# Reading an antibody interface with a bacterial dehydratase

The starting design is an antibody Fv, a pair of heavy-chain and light-chain variable domains, modelled against 4a-hydroxytetrahydrobiopterin dehydratase from Pseudomonadota. It lies across several of the target's strands and reaches a neighboring helix.

Target: MAIEKLNQIEVDGWECRKLPPQLTRRFDFGSYSQTRSFLDDLADLSEAIGNYPNLHFAKEFVTVTISAADDGPLQESEVEFATQVNDLAAKYS

Starting design: VH: EVQLVQSGAEVKKPGESLKISCKGSGYTDTFYGFGWVRQMPGKGLEWMGIIFIEWDFIRYSPSFQGQVTISADKSITTAYLQWSSLKASDTAMYYCARTDDDLPFTLHYWGQGTLVTVSS VL: DIVMTQTPLSSPVTLGQPASISCRSSQSLDLLDEGNLLSWLQQRPGQPPRLLIYKASNRFSGVPDRFSGSGAGTDFTLKISRVEAEDVGVYYCMQDIQIPLTFGGGTKVEIK

Modelled complex:
Amino acid sequence: MAIEKLNQIEVDGWECRKLPPQLTRRFDFGSYSQTRSFLDDLADLSEAIGNYPNLHFAKEFVTVTISAADDGPLQESEVEFATQVNDLAAKYS
Amino acid sequence: EVQLVQSGAEVKKPGESLKISCKGSGYTDTFYGFGWVRQMPGKGLEWMGIIFIEWDFIRYSPSFQGQVTISADKSITTAYLQWSSLKASDTAMYYCARTDDDLPFTLHYWGQGTLVTVSS
Amino acid sequence: DIVMTQTPLSSPVTLGQPASISCRSSQSLDLLDEGNLLSWLQQRPGQPPRLLIYKASNRFSGVPDRFSGSGAGTDFTLKISRVEAEDVGVYYCMQDIQIPLTFGGGTKVEIK
Repeated sequence: MAIEKLNQIEVDGWECRKLPPQLTRRFDFGSYSQTRSFLDDLADLSEAIGNYPNLHFAKEFVTVTISAADDGPLQESEVEFATQVNDLAAKYS
Repeated sequence: EVQLVQSGAEVKKPGESLKISCKGSGYTDTFYGFGWVRQMPGKGLEWMGIIFIEWDFIRYSPSFQGQVTISADKSITTAYLQWSSLKASDTAMYYCARTDDDLPFTLHYWGQGTLVTVSS
Repeated sequence: DIVMTQTPLSSPVTLGQPASISCRSSQSLDLLDEGNLLSWLQQRPGQPPRLLIYKASNRFSGVPDRFSGSGAGTDFTLKISRVEAEDVGVYYCMQDIQIPLTFGGGTKVEIK
């Protein structure tokens, strides 16, 4: 029996992946300026927390991928980070 | 037409500094990156890092973090790759590559390369 | 780091015959609505690399339609339907889903 159920980690709007364990979400913005501002805010948050997510972006979207250290299991800190990212993005919706 | 023109070949000695350049021209969006790729003689490709000029957003491969400096001059659309102290193992071809605003991490356009030779 | 494994290492091909190159990634390259973030590059002898295929299956501008890409997830293929003399060179797959960007080891295509 698996120690952890596949669906136990749920963060609003984020897809939870297993191989490796990751949280991924795409954020769409109405303009280049909003996208840039979100990335600046995310950089500040990442620096404050010490967790640097993978970013894939263009003029009007950012896809954020959060991993645990050493590709280990996702923990509460990654879930909290994802929630804080949601709050940052909400400022531009 | 997008073009990338790199600075000329360099012959250096160990311990010397070096800064090579990559100048972009042609149709230009404000949102693209310049990546640097190393190819050691007879070997494959190694991604060194990327800079998005307009955002001064820089990311390095862990293998090159602290070994080189990537920078840019926005006013002349030029990216740079720089060593403070060259080693013989830095002998390689160095390519710059530019992304496109639709796929800003895909290396769409490539420069001609800069051959760097470091020997005593 | 995502490890990219190419096979074969060398592909000698008779002119006009097909060639097929495989690339396998150590983790999925499927990124939600963005698709599979895998590129194929060609490096002819003495030349810089050039982009052939992006997002697994899209031909880049100026690339002949004898080149095609397919695959998803962790398994990808570049096909050359009829090899021409100008197709000699080394072909690399590259993932651009996460930093650091990583390349396969290359596949040398040559005329036998």

Residues are numbered sequentially along each chain, without an antibody numbering scheme. Heavy-chain F31, F52, W55, F57 and F105 gather around target F57, while heavy-chain D29 and D101 form salt bridges with target K59. The light chain's CDR-L1 loop covers a stretch of strands that includes target R17, T24, H56 and T63, and CDR-L3 meets target N54.

All structures and changes in binding described here come from computation, not from measurement. Each mutant is made from the best design so far and compared with it.

## CDR-H3 near target K59

What happens when heavy-chain D101E lengthens an acidic side chain by one carbon?

Prediction: The mutant ranks higher and becomes the best design so far. Aspartate and glutamate both rest against target K59 and form a salt bridge with it. Glutamate has more reach and flexibility, but the contacts are the same and do not explain the gain.

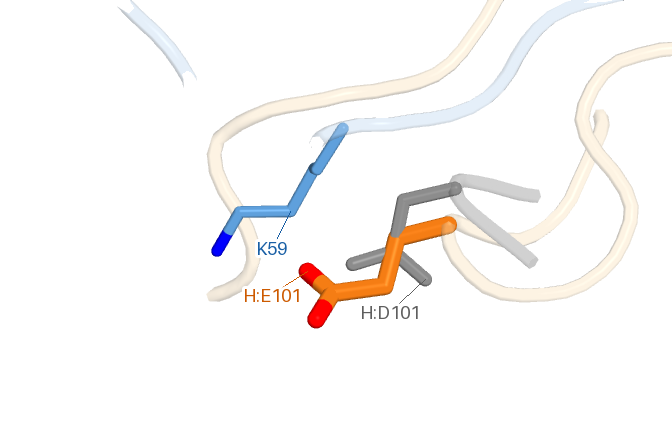
Heavy-chain D101E beside target K59, with the old side chain in gray, the new one in orange and the target in blue. Only one of the repeated predictions is pictured each time, with dashes for its possible hydrogen bonds; the text goes by what most predictions agree on, which may be fewer bonds.

How does heavy-chain P104W, which puts a large aromatic ring in place of proline, fare?

Prediction: Predicted affinity is about the same, so proline stays. Proline lies against target A58, whereas tryptophan meets target H56 and F61. Nearby, heavy-chain E54 gains backbone hydrogen bonds to target Y32 and R36, but heavy-chain F31 loses contact with target F57 and A58, and heavy-chain W55 loses its hydrogen bond to target Y32. The gains and losses may roughly cancel.

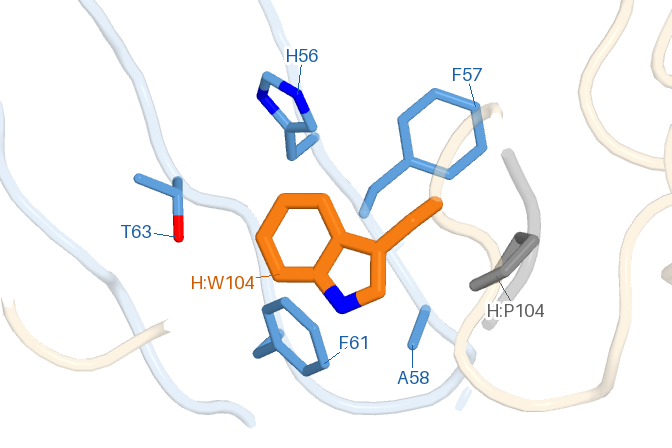
Heavy-chain P104W with target H56, F57, A58, F61 and T63.

## CDR-L1 across the strands

What does light-chain L31N, from a hydrophobic side chain to a polar one, do?

Prediction: The replacement is computed to be unfavorable, and leucine is retained. Leucine fits against target H56 and T63, which asparagine only grazes. Light-chain E34 gains a salt bridge with target R26 but loses its hydrogen bond to target T63, and light-chain I97 loses a backbone hydrogen bond to target N54. This patch probably prefers the larger nonpolar surface of leucine.

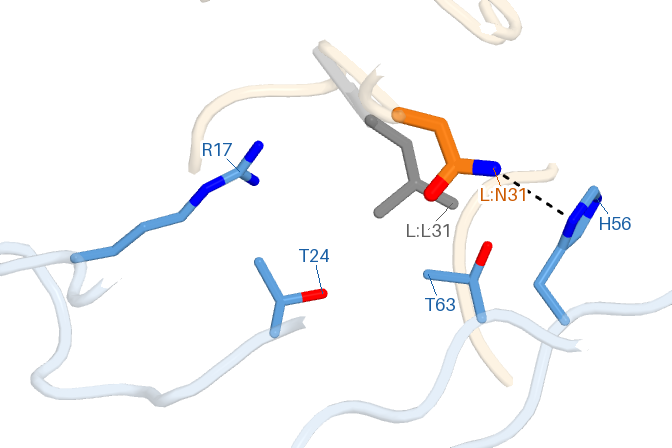
Light-chain L31N with target R17, T24, H56 and T63.

Next door, light-chain L32I moves a branch in the side chain without changing its size. What follows?

Prediction: Predicted affinity increases greatly, and I32 is carried forward. Leucine contacts target E15, T24 and R25, while isoleucine sits against target T24 and R26. Along the loop, light-chain D30 gains a salt bridge with target R17, light-chain L31 reaches target F61, and light-chain D33 meets target R26.

Some hydrogen bonds disappear: those from light-chain E34 to target H56 and T63, and the backbone bond between light-chain I97 and target N54. Isoleucine branches closer to the backbone, which may settle the loop in a position that more than repays these losses.

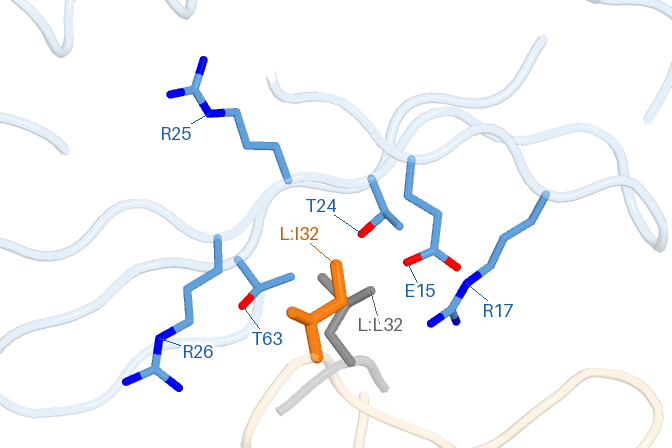
Light-chain L32I with target E15, R17, T24, R25, R26 and T63.

## The third loop of each chain

What comes of the opposite exchange, light-chain I99L, in CDR-L3?

Prediction: This mutant ranks higher, so L99 joins the best design so far. Both side chains only skim target N54 and L55, leaving the gain unexplained by direct contact. Leucine might better suit the shape of the antibody's own loop.

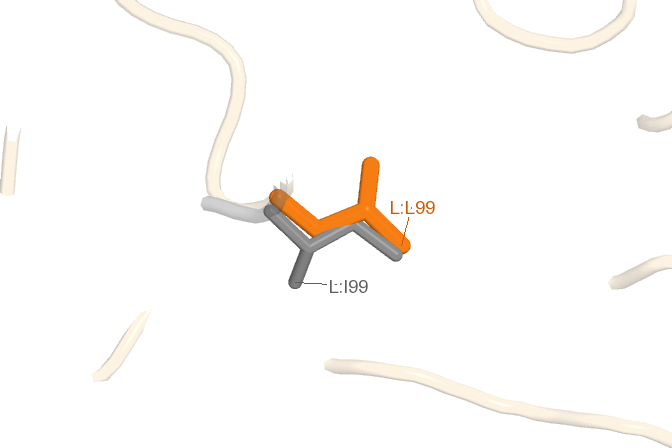
Light-chain I99L, with no target residue near enough to be drawn.

Does lengthening another CDR-H3 acid, through heavy-chain D102E, change the ranking?

Prediction: The ranking is essentially unchanged, and D102 remains. Neither side chain holds a steady contact with the target, so the extra length presumably has little to act on.

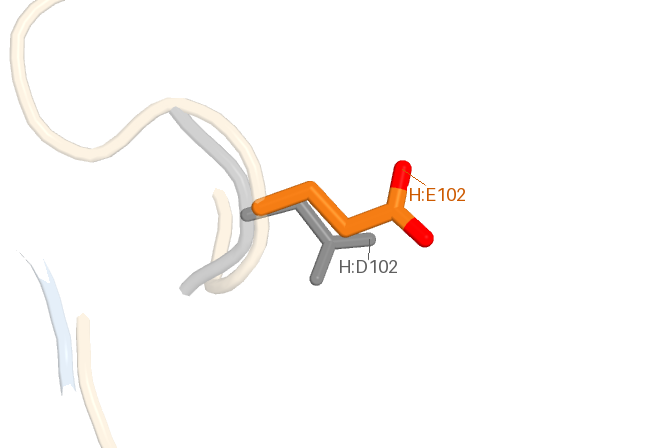
Heavy-chain D102E, with no target residue close enough to show.

What if heavy-chain E101S exchanges the glutamate for a small, uncharged side chain?

Prediction: The replacement is computed to be about neutral, and E101 is kept. Serine gives up the salt bridge and packing with target K59 and makes only glancing contact with target A58 and K59. The bridge therefore seems dispensable. Glutamate's earlier advantage may reflect a cost of having aspartate here more than any benefit of charge pairing.

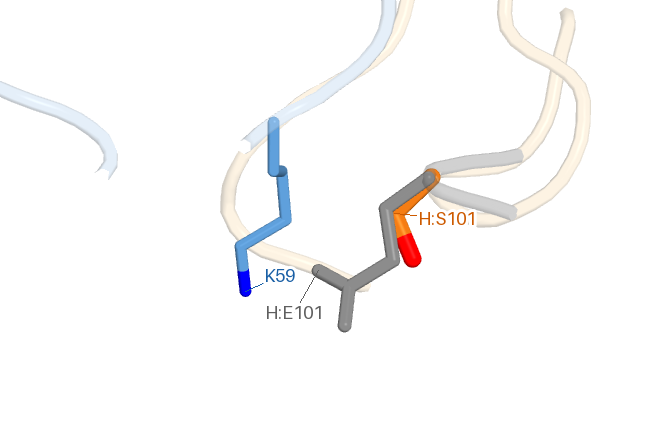
Heavy-chain E101S beside target K59.

## Around target R26 and the helix

How does the design respond to light-chain D33Y, an aromatic ring in place of a CDR-L1 acid?

Prediction: Predicted affinity decreases, so D33 stays. Tyrosine lies against target R26, as aspartate does, but its neighbors shift. Light-chain I32 leaves target R26 and picks up target E15, and light-chain L31 loses target F61. The hydrogen bond from heavy-chain W55 to target Y32 also goes. A small acid may suit the nearby arginine better, or the bulky ring may disturb the loop's fit.

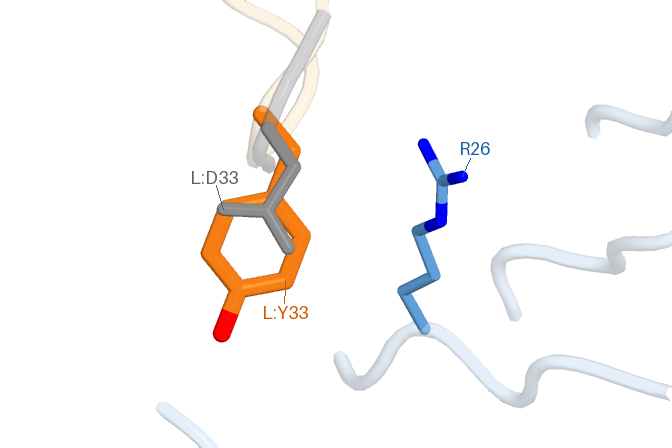
Light-chain D33Y beside target R26.

In CDR-H2, heavy-chain W55P trades the largest side chain for a compact ring. Where does this mutant rank?

Prediction: It ranks about level with the best design so far, which keeps W55. Tryptophan covers target Y32, T35, R36, L39 and F57, with a hydrogen bond to Y32 and a backbone hydrogen bond to R36. Proline retains only the contacts with target L39 and F57. However, heavy-chain E54 gains a hydrogen bond to target Y32 and a salt bridge with target R36, so a neighbor plausibly makes up the difference.

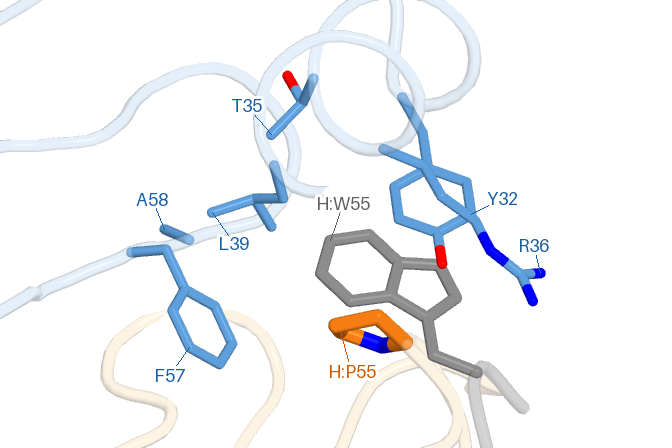
Heavy-chain W55P with target Y32, T35, R36, L39, F57 and A58.

## The first loop of each chain

What is the effect of heavy-chain F31E, which replaces a CDR-H1 aromatic ring with an acid?

Prediction: The mutant ranks far lower and is set aside. Phenylalanine nestles against target Y32, F57 and A58. Glutamate exchanges all of that for a salt bridge with target K59, and heavy-chain F52 also loses its contact with target F57. A charge pair is apparently a poor substitute for covering this largely nonpolar patch.

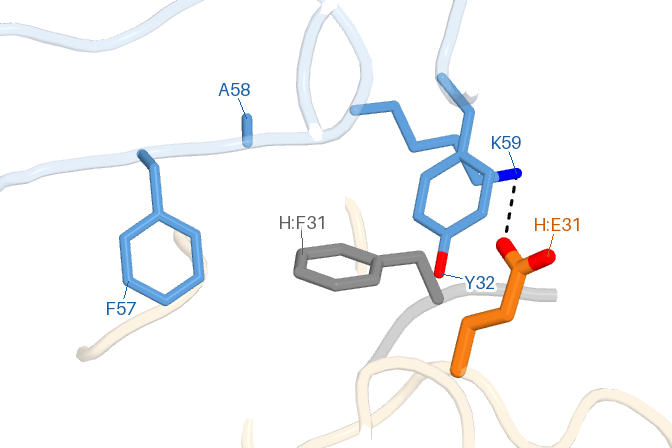
Heavy-chain F31E with target Y32, F57, A58 and K59.

And what happens when light-chain D30S removes a charge from CDR-L1?

Prediction: Predicted affinity holds roughly steady, and D30 is retained. Serine loses the salt bridge with target R17 but preserves the backbone hydrogen bond to it. As at heavy-chain position 101, the bridge seems to add little, perhaps because water competes well for the charged groups.

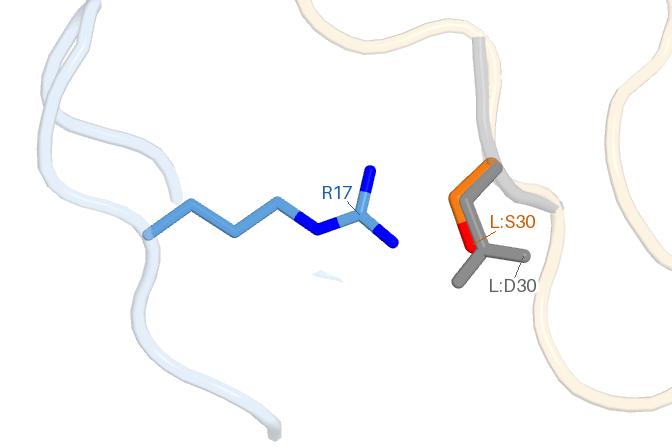
Light-chain D30S beside target R17.

## Along the strand from target N54 to F57

How does light-chain L99H, which brings a polar ring into CDR-L3, compare?

Prediction: It is computed to be strongly unfavorable, so leucine stays. Leucine's faint touch on target N54 and L55 gives way to no steady contact. Elsewhere, light-chain I97 loses a backbone hydrogen bond to target H56, light-chain L31 loses target F61, and light-chain I32 loses target R26. These wider losses suggest that position 99 helps hold both light-chain loops in place.

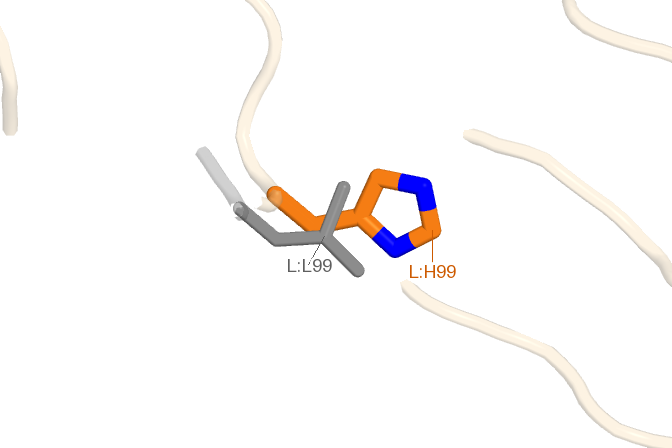
Light-chain L99H, with no target residue within drawing distance.

What does enlarging a CDR-H3 aromatic ring with heavy-chain F105W do?

Prediction: Predicted affinity decreases sharply, and F105 is kept. Phenylalanine rests on target H56 and F57. Tryptophan keeps target F57 but trades H56 for L55, hydrogen bonding to that residue's backbone. Heavy-chain P104 shifts from target A58 to H56 and F57, and heavy-chain D29 gains a salt bridge with target K59. Meanwhile, light-chain D30 loses its bridge with target R17, and light-chain L31 loses target F61. The larger ring may fit only by displacing its surroundings, at a cost the new bonds do not cover.

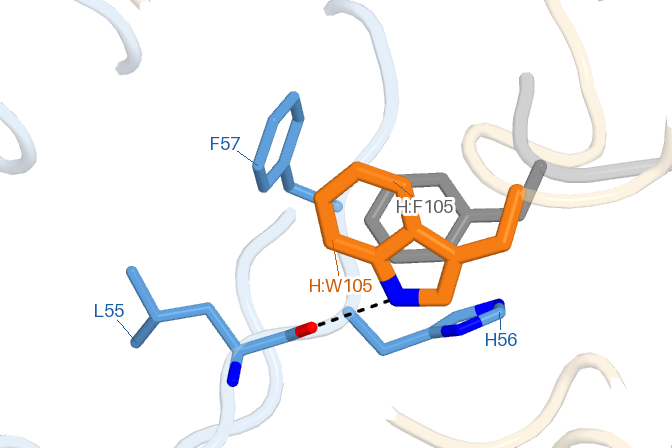
Heavy-chain F105W with target L55, H56 and F57.

Back in CDR-L3, what if light-chain L99V keeps the side chain hydrophobic but shortens it?

Prediction: The mutant ranks lower, leaving L99 in place. Valine makes a backbone hydrogen bond to target N54, which leucine only brushes, so the contacts do not account for the loss. Valine and isoleucine both branch next to the backbone, and histidine is flat and polar. Leucine's advantage over all three suggests that shape matters here along with hydrophobicity.

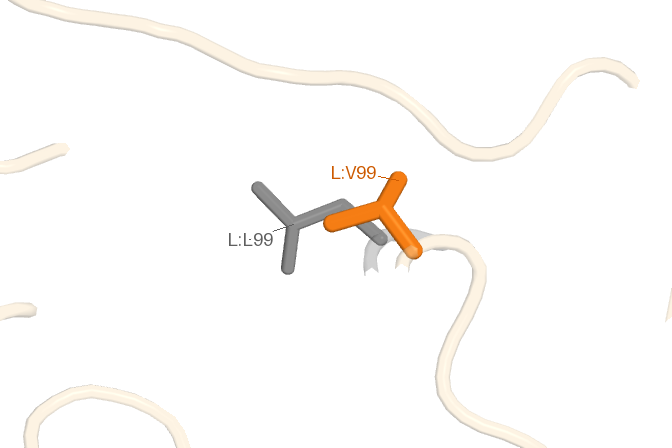
Light-chain L99V, with no target residue near enough to appear.

## Beside target R36 and R17

How does adding a hydroxyl group in CDR-H2, through heavy-chain F57Y, affect the design?

Prediction: The computed effect is roughly neutral, and phenylalanine remains. Both rings contact the target's own F57, and tyrosine also reaches target R36. That addition may be offset elsewhere, since heavy-chain W55 loses its hydrogen bond to target Y32 and light-chain I32 loses contact with target R26.

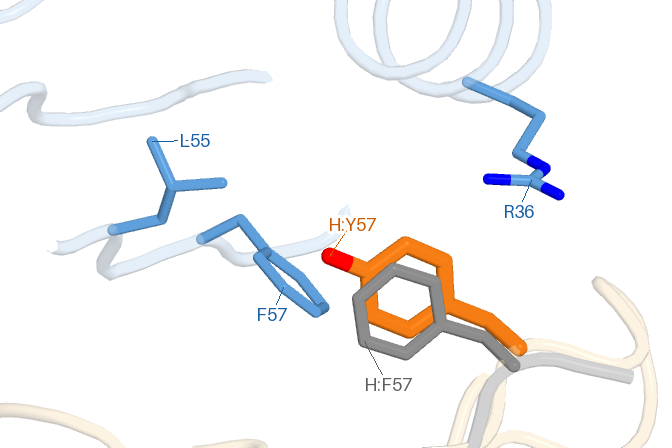
Heavy-chain F57Y with target R36, L55 and F57.

What about adding a methyl group in CDR-L1 with light-chain S28T?

Prediction: The mutant ranks about the same, so S28 stays. Serine lies at the fringe of target R17 and L19, while threonine makes firmer contact with R17. That small addition at the rim of the interface seems to count for little.

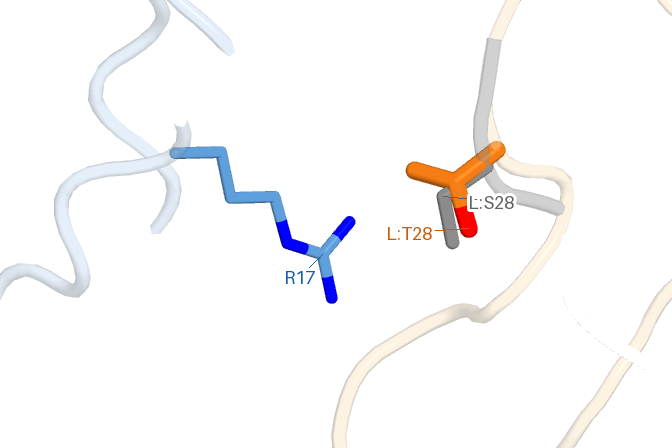
Light-chain S28T beside target R17.

## The whole interface

The best design overall carries heavy-chain D101E and light-chain L32I/I99L. It ranks far higher than the starting design, and its interface is predicted with confidence.

Final design: VH: EVQLVQSGAEVKKPGESLKISCKGSGYTDTFYGFGWVRQMPGKGLEWMGIIFIEWDFIRYSPSFQGQVTISADKSITTAYLQWSSLKASDTAMYYCARTDEDLPFTLHYWGQGTLVTVSS VL: DIVMTQTPLSSPVTLGQPASISCRSSQSLDLIDEGNLLSWLQQRPGQPPRLLIYKASNRFSGVPDRFSGSGAGTDFTLKISRVEAEDVGVYYCMQDIQLPLTFGGGTKVEIK

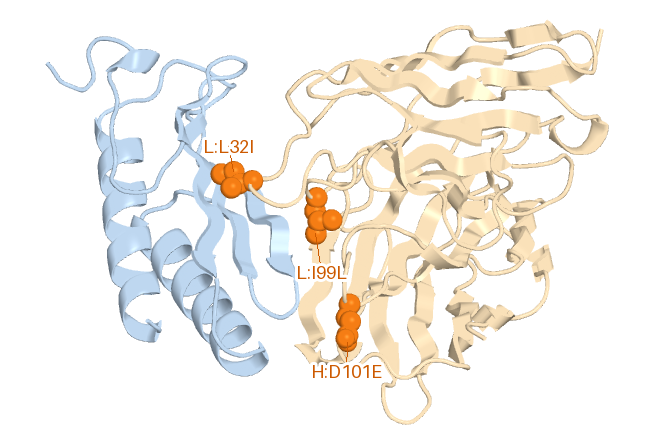
The final complex, with the target in pale blue, the binder in pale orange and the side chains that differ from the start as orange spheres.

## What this target wants from a binder

In the heavy chain, the predictions favor an aromatic cluster around target F57. The clearest preferences are phenylalanine at heavy-chain position 31, against target Y32, F57 and A58, and at position 105, against target H56 and F57. Heavy-chain positions 55, 57 and 104 also contact this region but tolerate proline, tyrosine and tryptophan, respectively. At heavy-chain position 101, glutamate is favored over aspartate, and serine does about as well as glutamate.

In the light chain, the predictions favor aliphatic side chains of particular shapes: leucine at position 31 over target H56, F61 and T63, isoleucine at position 32 against target T24 and R26, and leucine at position 99, although it hardly meets the target. Aspartate is preferred to tyrosine at light-chain position 33, beside target R26.

For predicted affinity, the choices to avoid are an acid at heavy-chain position 31, tryptophan at heavy-chain position 105, asparagine at light-chain position 31, and histidine or a side chain branched next to the backbone at light-chain position 99. Overall, the predictions favor preserving well-fitted nonpolar packing over adding an individual salt bridge or hydrogen bond.